The target is a surface antigen domain-containing protein from Gammaproteobacteria, possibly one domain of a longer chain.

Target sequence: MKKSFLLLSLFSLVSCSSQYQKPAQIKSQPESMVIHTNHEKGVASIISNEALESFNTKYAKASKNKAFAQSLSGAWNWRSNRTSIEHAKTSALIACQRHNKKSEYIYPCKIIHINDAWVD

The binder is a 73-residue minibinder, and this was the first parent sequence.

Starting design: DDSEDSRAETAEELAQILEDAQEVFKRLEEAYERRRASGSSSADDDAEIARLISFLVDLFEEYMLILRRLAAQ

Here is the predicted structure of the unmutated complex.
């Protein structure tokens, strides 16, 4: 078992991440998601009864920043109490994708709710 | 009563952070393996590695905040 060495390797990997092209193309502004699209949203957009129950009984009560993700495949998840909206969104997407591995290409996980607002 | 709910929420938060970190490590291992096996790197693979490392740093920061909260109990 190389527990100590793995810890050092993790720090090295973080340092190697300094080489990156800023993906500024993902600068979304979700804080003012107004209903402009006349698109169906709200609880009716939630993919399953299990997702709806979790939304109503846990996610709704959870601390900000929080985001809820789902896929047309039926995969879903959410994360809460994150330090930023972007972190909450990324966390929720990764959590949803964990159970969407074979379907993500066809039915990608998408954010449908952030903090107090539905996402078009 | 509130302290029991707070402990349960904190434990769930920790479990979620660890689950997410495990998935990120898995994706990192797969991305590095693709790069090593191909003998060259693509812009897509490099961008994904950078994004995953940045997210892992964010997860570590939140993990430390949770540990700090637990140590204060």

Every structure and every verdict on binding described here was computed; nothing was measured in the laboratory.

In the model, two binder helices lay against a target surface rich in positive charge. Helix 1 brought a row of acids to it: binder E19 formed salt bridges with target R79 and R98, and D20 with target R79 and R82. Nearby, E13 hydrogen-bonded to target N81, Q16 packed against R79, I17 against R82, and E23 against I94. Binder R27 hydrogen-bonded to target Q97, while K26 sat close to target K101, a pairing of like charges. On helix 2, F55 covered target H87, T90, S91 and I94, D58 and L59 leaned on H87, and E62 reached R82, T83 and H87.

The first step combined V24E/Y32H/A50R. On helix 1, V24 only grazed target I94, and Y32 had no steady target contact; nor did A50 on helix 2. Together the replacements were predicted to be severely damaging, and the parent sequence stayed. The variant could not be placed dependably on the target, so its contacts cannot be read. An acid beside nonpolar I94 is a plausible problem, but the three changes were not separated.

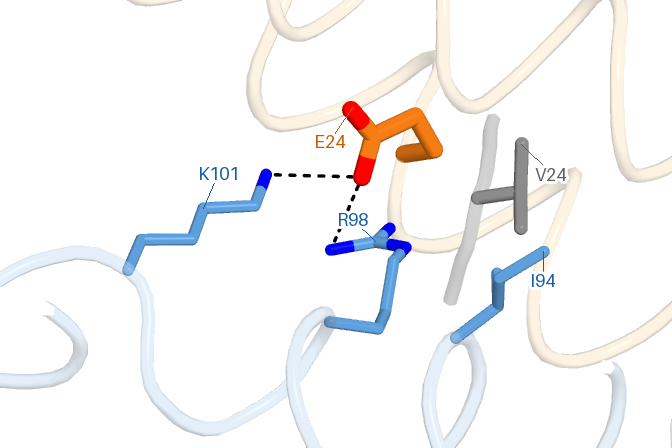
Close-up of V24E, with the old side chain in gray, the new one in orange and target I94, R98 and K101 in blue. Each close-up shows one of several predicted models, with close polar atoms joined by dashes; the text goes by what most predictions agree on, which may be fewer bonds.

Next came E23L/E62Q. Binder E23 packed on target I94; E62 had a salt bridge with R82, hydrogen bonds to T83 (side chain and backbone) and H87, and packing against all three. The pair ranked worse, so the parent was kept. Again no trustworthy placement emerged. Both replacements removed negative charge facing a basic surface, which may have contributed, though neither can be blamed alone.

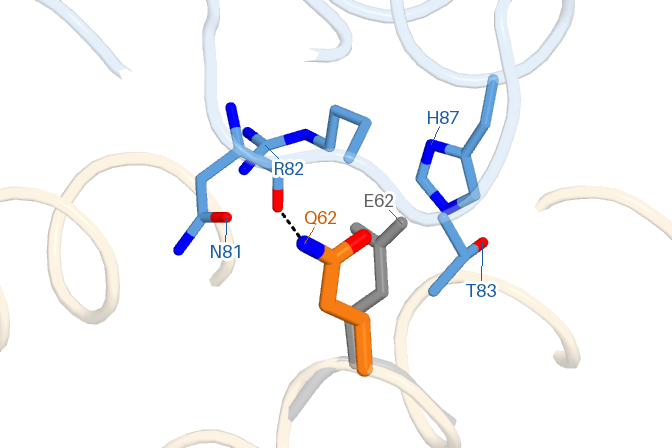
Close-up of E62Q, with target N81, R82, T83 and H87.

The following step returned to that helix 2 position with E62D, which keeps the acid but shortens it. The glutamate's contacts were those just described. This variant ranked better and became the parent sequence. D62 kept the salt bridge with target R82 and the hydrogen bond to H87, but lost its contacts with T83, and the whole pose shifted. The contact list does not explain the gain, since the shorter acid touched less.

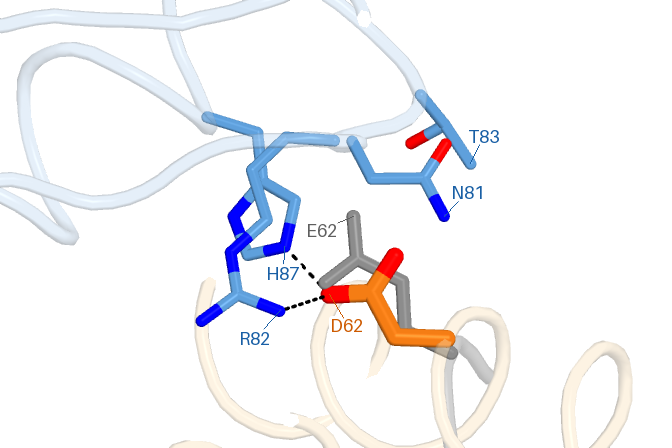
Close-up of E62D, with target N81, R82, T83 and H87.

R27D was tried alone. Binder R27, on helix 1, hydrogen-bonded to target Q97. Computed binding went down sharply, and the replacement was dropped. In a shifted pose D27 paired with target K22 instead, E19 lost its salt bridge with R98, E23 swapped its packing on I94 for a salt bridge with R98, and L59 came away from H87. Reversing the charge probably favored a different, poorer arrangement.

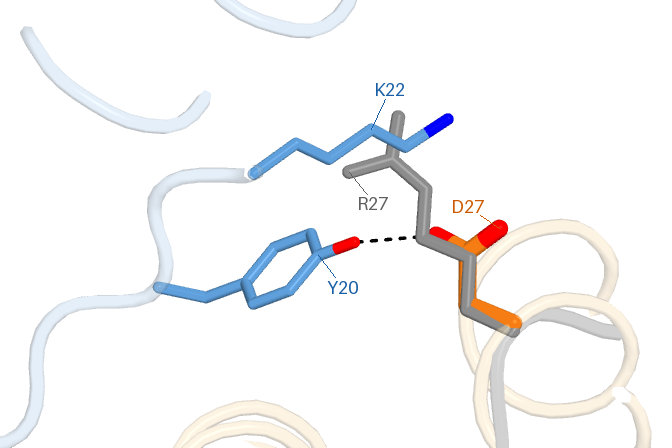
Close-up of R27D, the old binder laid onto the new pose, with target Y20 and K22.

Q16D/R35K/R69Q followed. Binder Q16 packed on target R79, R35 had no steady target contact, and R69 on helix 2 just brushed N81. The trio was predicted to be advantageous and was carried forward. D16 added a salt bridge to its packing on R79, and Q69 gained a hydrogen bond to N81; K35 still touched nothing steadily. Elsewhere E13 picked up target S80, and D62 regained a hydrogen bond to T83. An acid facing an arginine is a likely help, but the three were never tested apart.

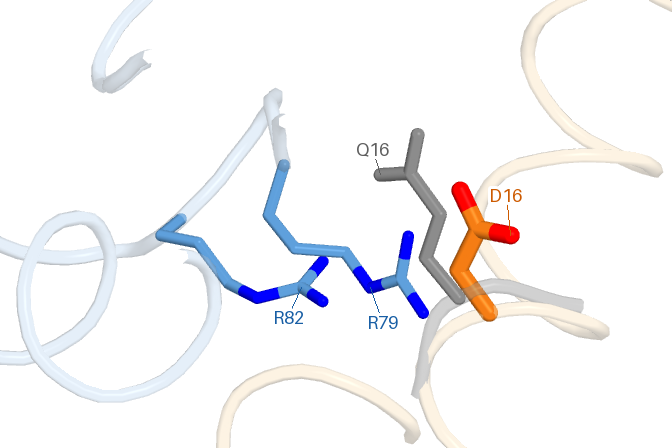
Close-up of Q16D, the old binder laid onto the new pose, with target R79 and R82.

V24T revisited the residue that grazed target I94. It ranked worse, and the parent sequence was unchanged. T24 still grazed I94, while the pose moved and R27 now packed there too. Threonine is close to valine in size but more polar, so a preference for a nonpolar side chain here is a reasonable inference.

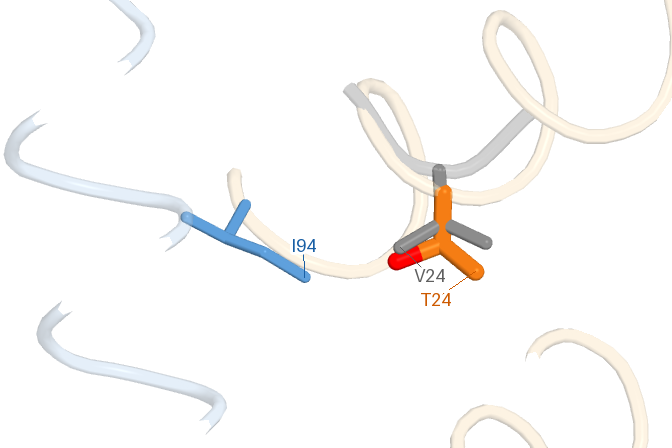
Close-up of V24T, with target I94.

The next step, D16E/E19A/E23M, altered three acids on helix 1. In the parent, D16 packed on and paired with target R79; E19 bridged R79 and R98; E23 packed on I94 and R98 and formed salt bridges with R98 and K101. The set was predicted to be strongly damaging and was not kept. E16 preserved the R79 contacts, but A19 only skimmed R98, and M23 packed on I94, Q97 and R98 without any charge pairing. The loss of two acids probably mattered, though their shares are unknown.

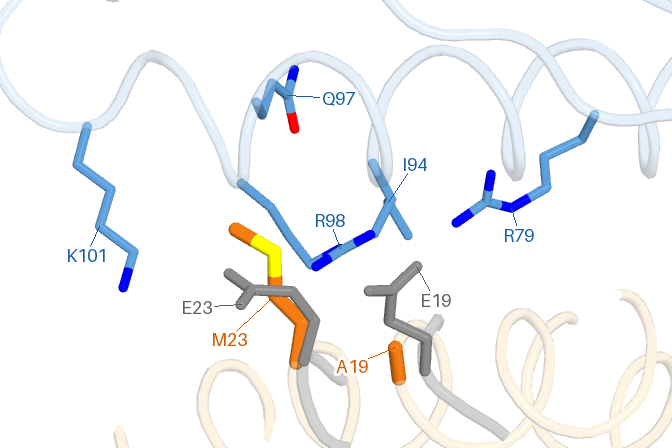
Close-up of E19A and E23M, with target R79, I94, Q97, R98 and K101.

D16L/E19V/Q69T also touched two of those acids, along with Q69, which hydrogen-bonded to target N81. It too ranked far worse, leaving the parent as it was. L16 still packed on R79 and V19 on R98, but their salt bridges were gone, and T69 had no steady contact. Nonpolar packing apparently did not make up for the missing charges, although the joint test cannot rank the three.

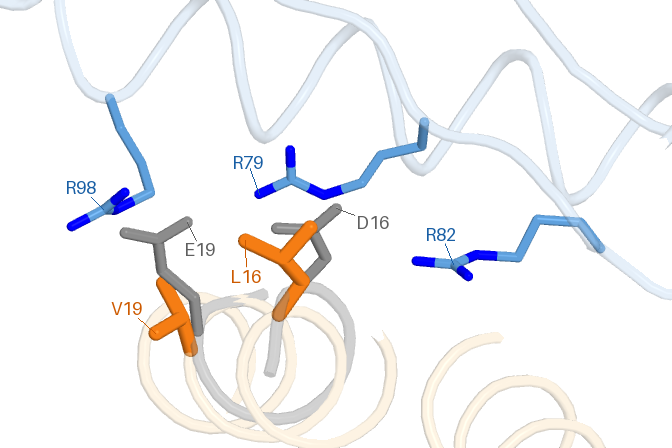
Close-up of D16L and E19V, with target R79, R82 and R98.

E9D/D20Y/F25Y came next. Only D20 had steady target contacts, its salt bridges with R79 and R82; E9 and F25 had none. Computed binding fell steeply, and the replacements were discarded. The model offered no reliable position for this variant. Losing the acid at 20 is the likeliest cause given the parent's contacts, but this remains unproven.

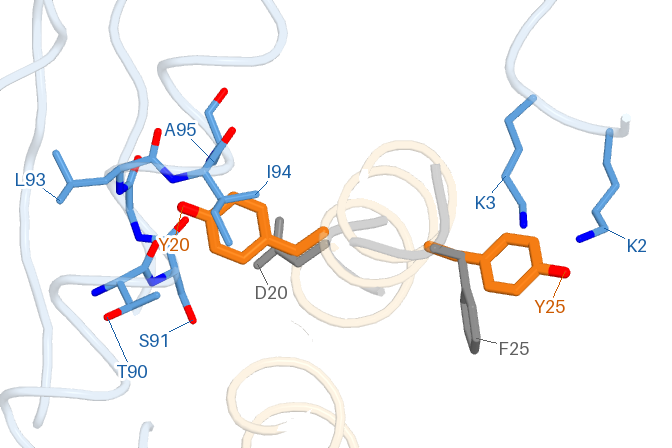
Close-up of D20Y and F25Y, the variant laid onto the earlier pose, with target K2, K3, T90 and I94 among the residues drawn.

E61L addressed a helix 2 residue that brushed target H87. It was predicted to be tolerated, with no real change in rank, so the parent stayed. L61 made no steady target contact and the pose shifted. With so little contact to lose, a neutral result is unsurprising.

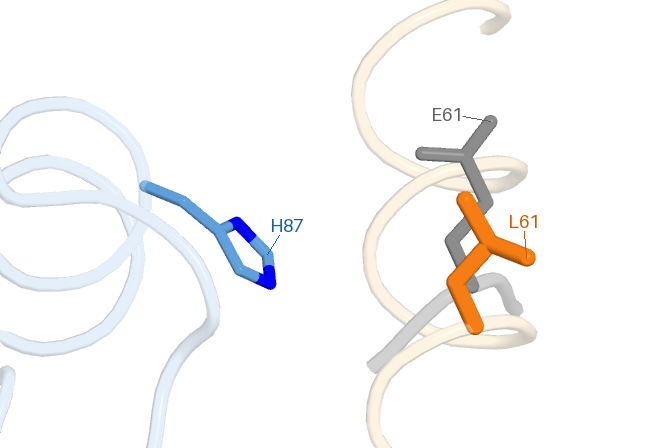
Close-up of E61L, with target H87.

K26R exchanged one positive residue for another near target K101. Its rank was essentially level with the parent, which was retained. R26 stayed close to K101 with the same like-charge clash, so the swap changed little of the local chemistry.

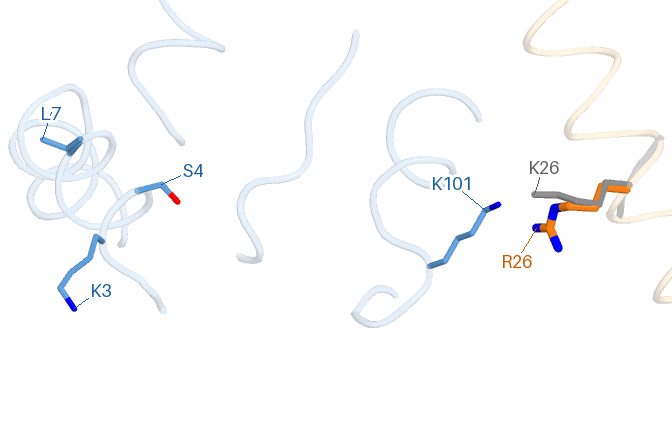
Close-up of K26R, with target K3, S4, L7 and K101.

D62E restored the longer acid in the newer background. D62 had a salt bridge with target R82, packing on R82, and hydrogen bonds to T83 and H87. The replacement ranked far worse and was rejected. Yet E62 kept all of those contacts and added packing on T83 and H87. What disappeared lay elsewhere: the hydrogen bonds from E13 to S80 and from Q69 to N81. The longer side chain may disturb its surroundings, but its own contacts do not account for the drop.

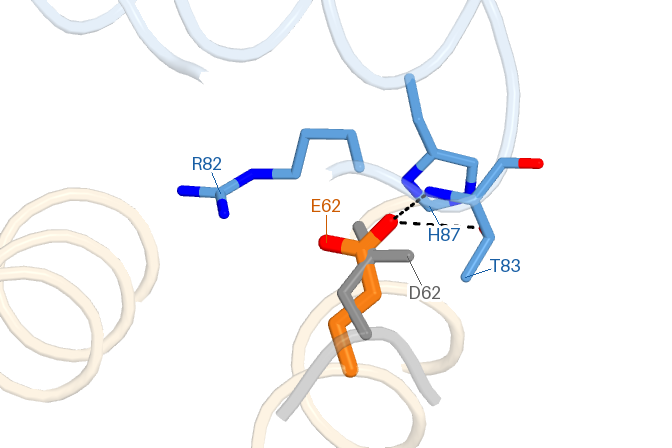
Close-up of D62E, with target R82, T83 and H87.

E23D shortened the acid that packed on target I94 and R98 and paired with R98 and K101. It ranked worse and was not adopted. D23 held on to R98 but lost I94 and K101; D20 gained a salt bridge with R98, and E13 lost S80. The shorter side chain probably reaches less of this patch.

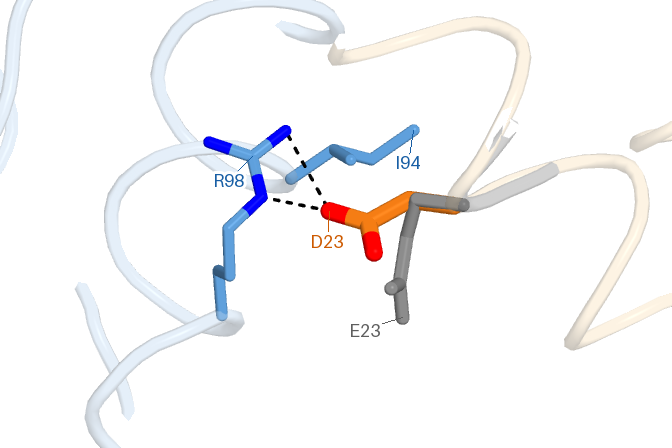
Close-up of E23D, the old binder laid onto the new pose, with target I94 and R98.

E19Y tested an aromatic ring where E19 bridged target R79 and R98. It was predicted to be highly damaging, and the parent held. Y19 still packed on R98 in a shifted pose, but both salt bridges vanished and no new pairing replaced them, which may be why.

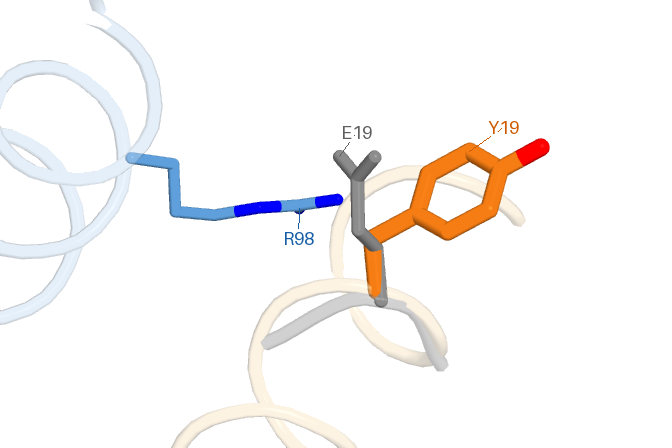
Close-up of E19Y, the old binder laid onto the new pose, with target R98.

I66H changed a helix 2 residue packed on target N81. The outcome was neutral, and the parent sequence carried on. H66 kept the packing and added hydrogen bonds to N81's side chain and backbone, but D62 lost its salt bridge with R82 and Q69 its hydrogen bond to N81. Those gains and losses may have offset each other.

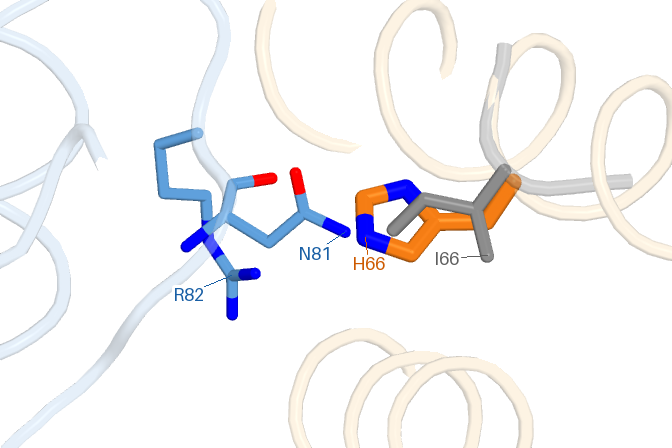
Close-up of I66H, the old binder laid onto the new pose, with target N81 and R82.

S6R introduced a long, positive side chain near the start of helix 1, where S6 had no steady target contact. Computed binding went up, and R6 entered the parent sequence. It only skimmed target S63 and N81, while the pose shifted. Such light contact leaves the improvement largely unexplained.

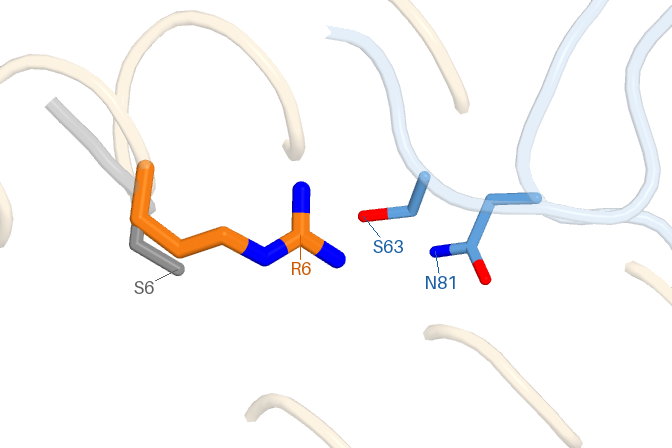
Close-up of S6R, with target S63 and N81.

E19K reversed the charge at the position bridging target R79 and R98. It was predicted to be tolerated, ranking about level, and the parent was kept. K19 merely skimmed R98, but D20 gained a salt bridge with R98, which plausibly compensated.

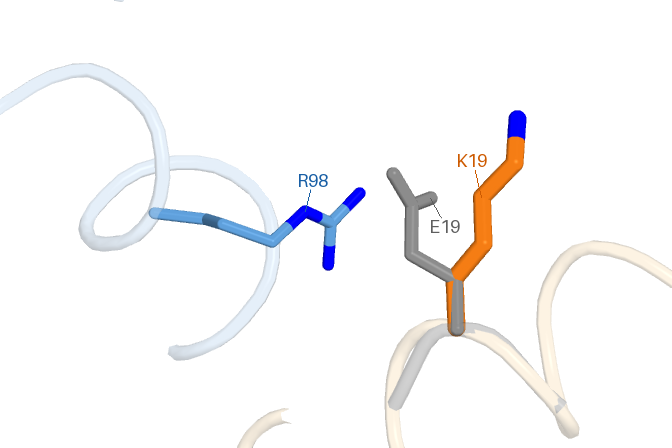
Close-up of E19K, the old binder laid onto the new pose, with target R98.

E12D shortened an acid that formed a salt bridge with target K58. The rank barely moved, so E12 remained. D12 had no steady target contact, suggesting that this outlying charge pair contributes little to predicted binding.

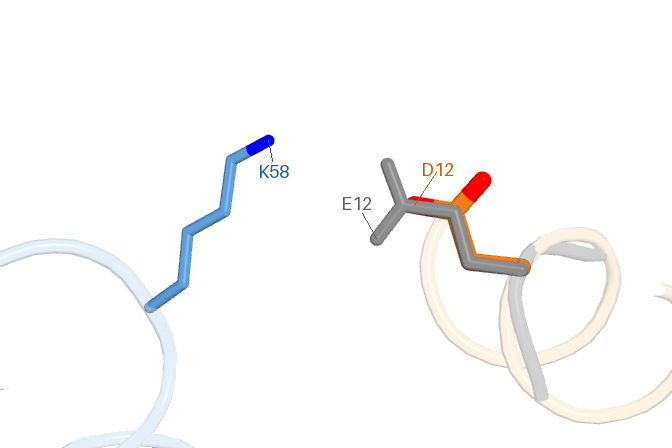
Close-up of E12D, with target K58.

I17V/L65S trimmed one nonpolar residue on each helix. I17 packed on target R82, and L65 lightly touched N81, R82 and T83. The pair ranked better and was accepted. V17 now only grazed R82 and S65 only T83, while I66 gained packing on N81. Less contact from the changed residues does not explain the gain, and their effects were not separated.

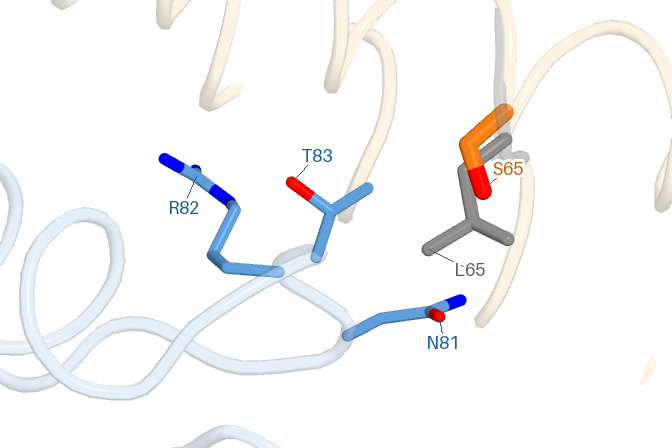
Close-up of L65S, with target N81, R82 and T83.

That variant was the best overall, predicted to bind far better than the starting design. It carries S6R, Q16D, I17V, R35K, E62D, L65S and R69Q.

Final design: DDSEDRRAETAEELADVLEDAQEVFKRLEEAYERKRASGSSSADDDAEIARLISFLVDLFEDYMSILRQLAAQ

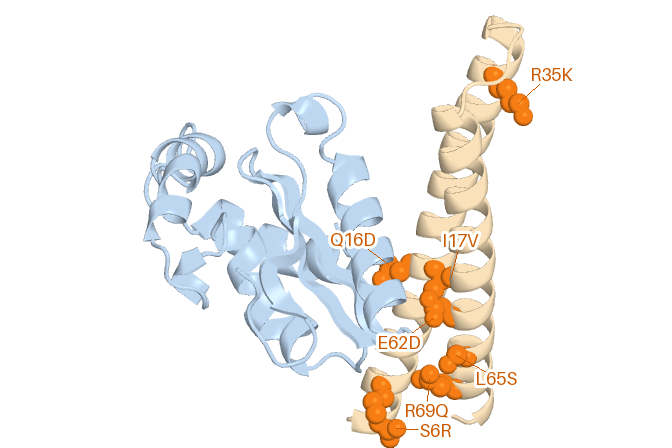
The whole final complex, with the target in pale blue, the binder in pale orange and the side chains that differ from the start as orange spheres.

The predictions favor a binder that meets this target's arginines with well-placed acids. In the final model, D16, E19 and D20 on helix 1 pair with target R79, D20 also with R82, and E19 and E23 with R98. Position 23 favors glutamate, long enough to reach I94 as well; aspartate alone ranked worse. Position 19 is less simple: tyrosine was strongly damaging, yet lysine was tolerated when D20 took over R98. Acids at 16 and 20 look sensible, but their replacements were tested only in company.

R27 should stay positive and keep its hydrogen bond to target Q97, since aspartate there was severely damaging. V24 is best left nonpolar beside I94. On helix 2, aspartate at 62 outranked glutamate in two backgrounds, for reasons the contacts do not reveal. F55 covers T90 and I94, and D58 engages H87; neither was varied. Q69 offers a polar partner for N81, though its value was never isolated.

Positions 12, 26, 61 and 66 tolerated the single replacements tried, so they leave some room for change. K26 still faces K101 with like charge, and a neutral or acidic residue there remains untested. Above all, the predictions advise against giving up several helix 1 acids at once, and against judging a replacement by its contact count alone.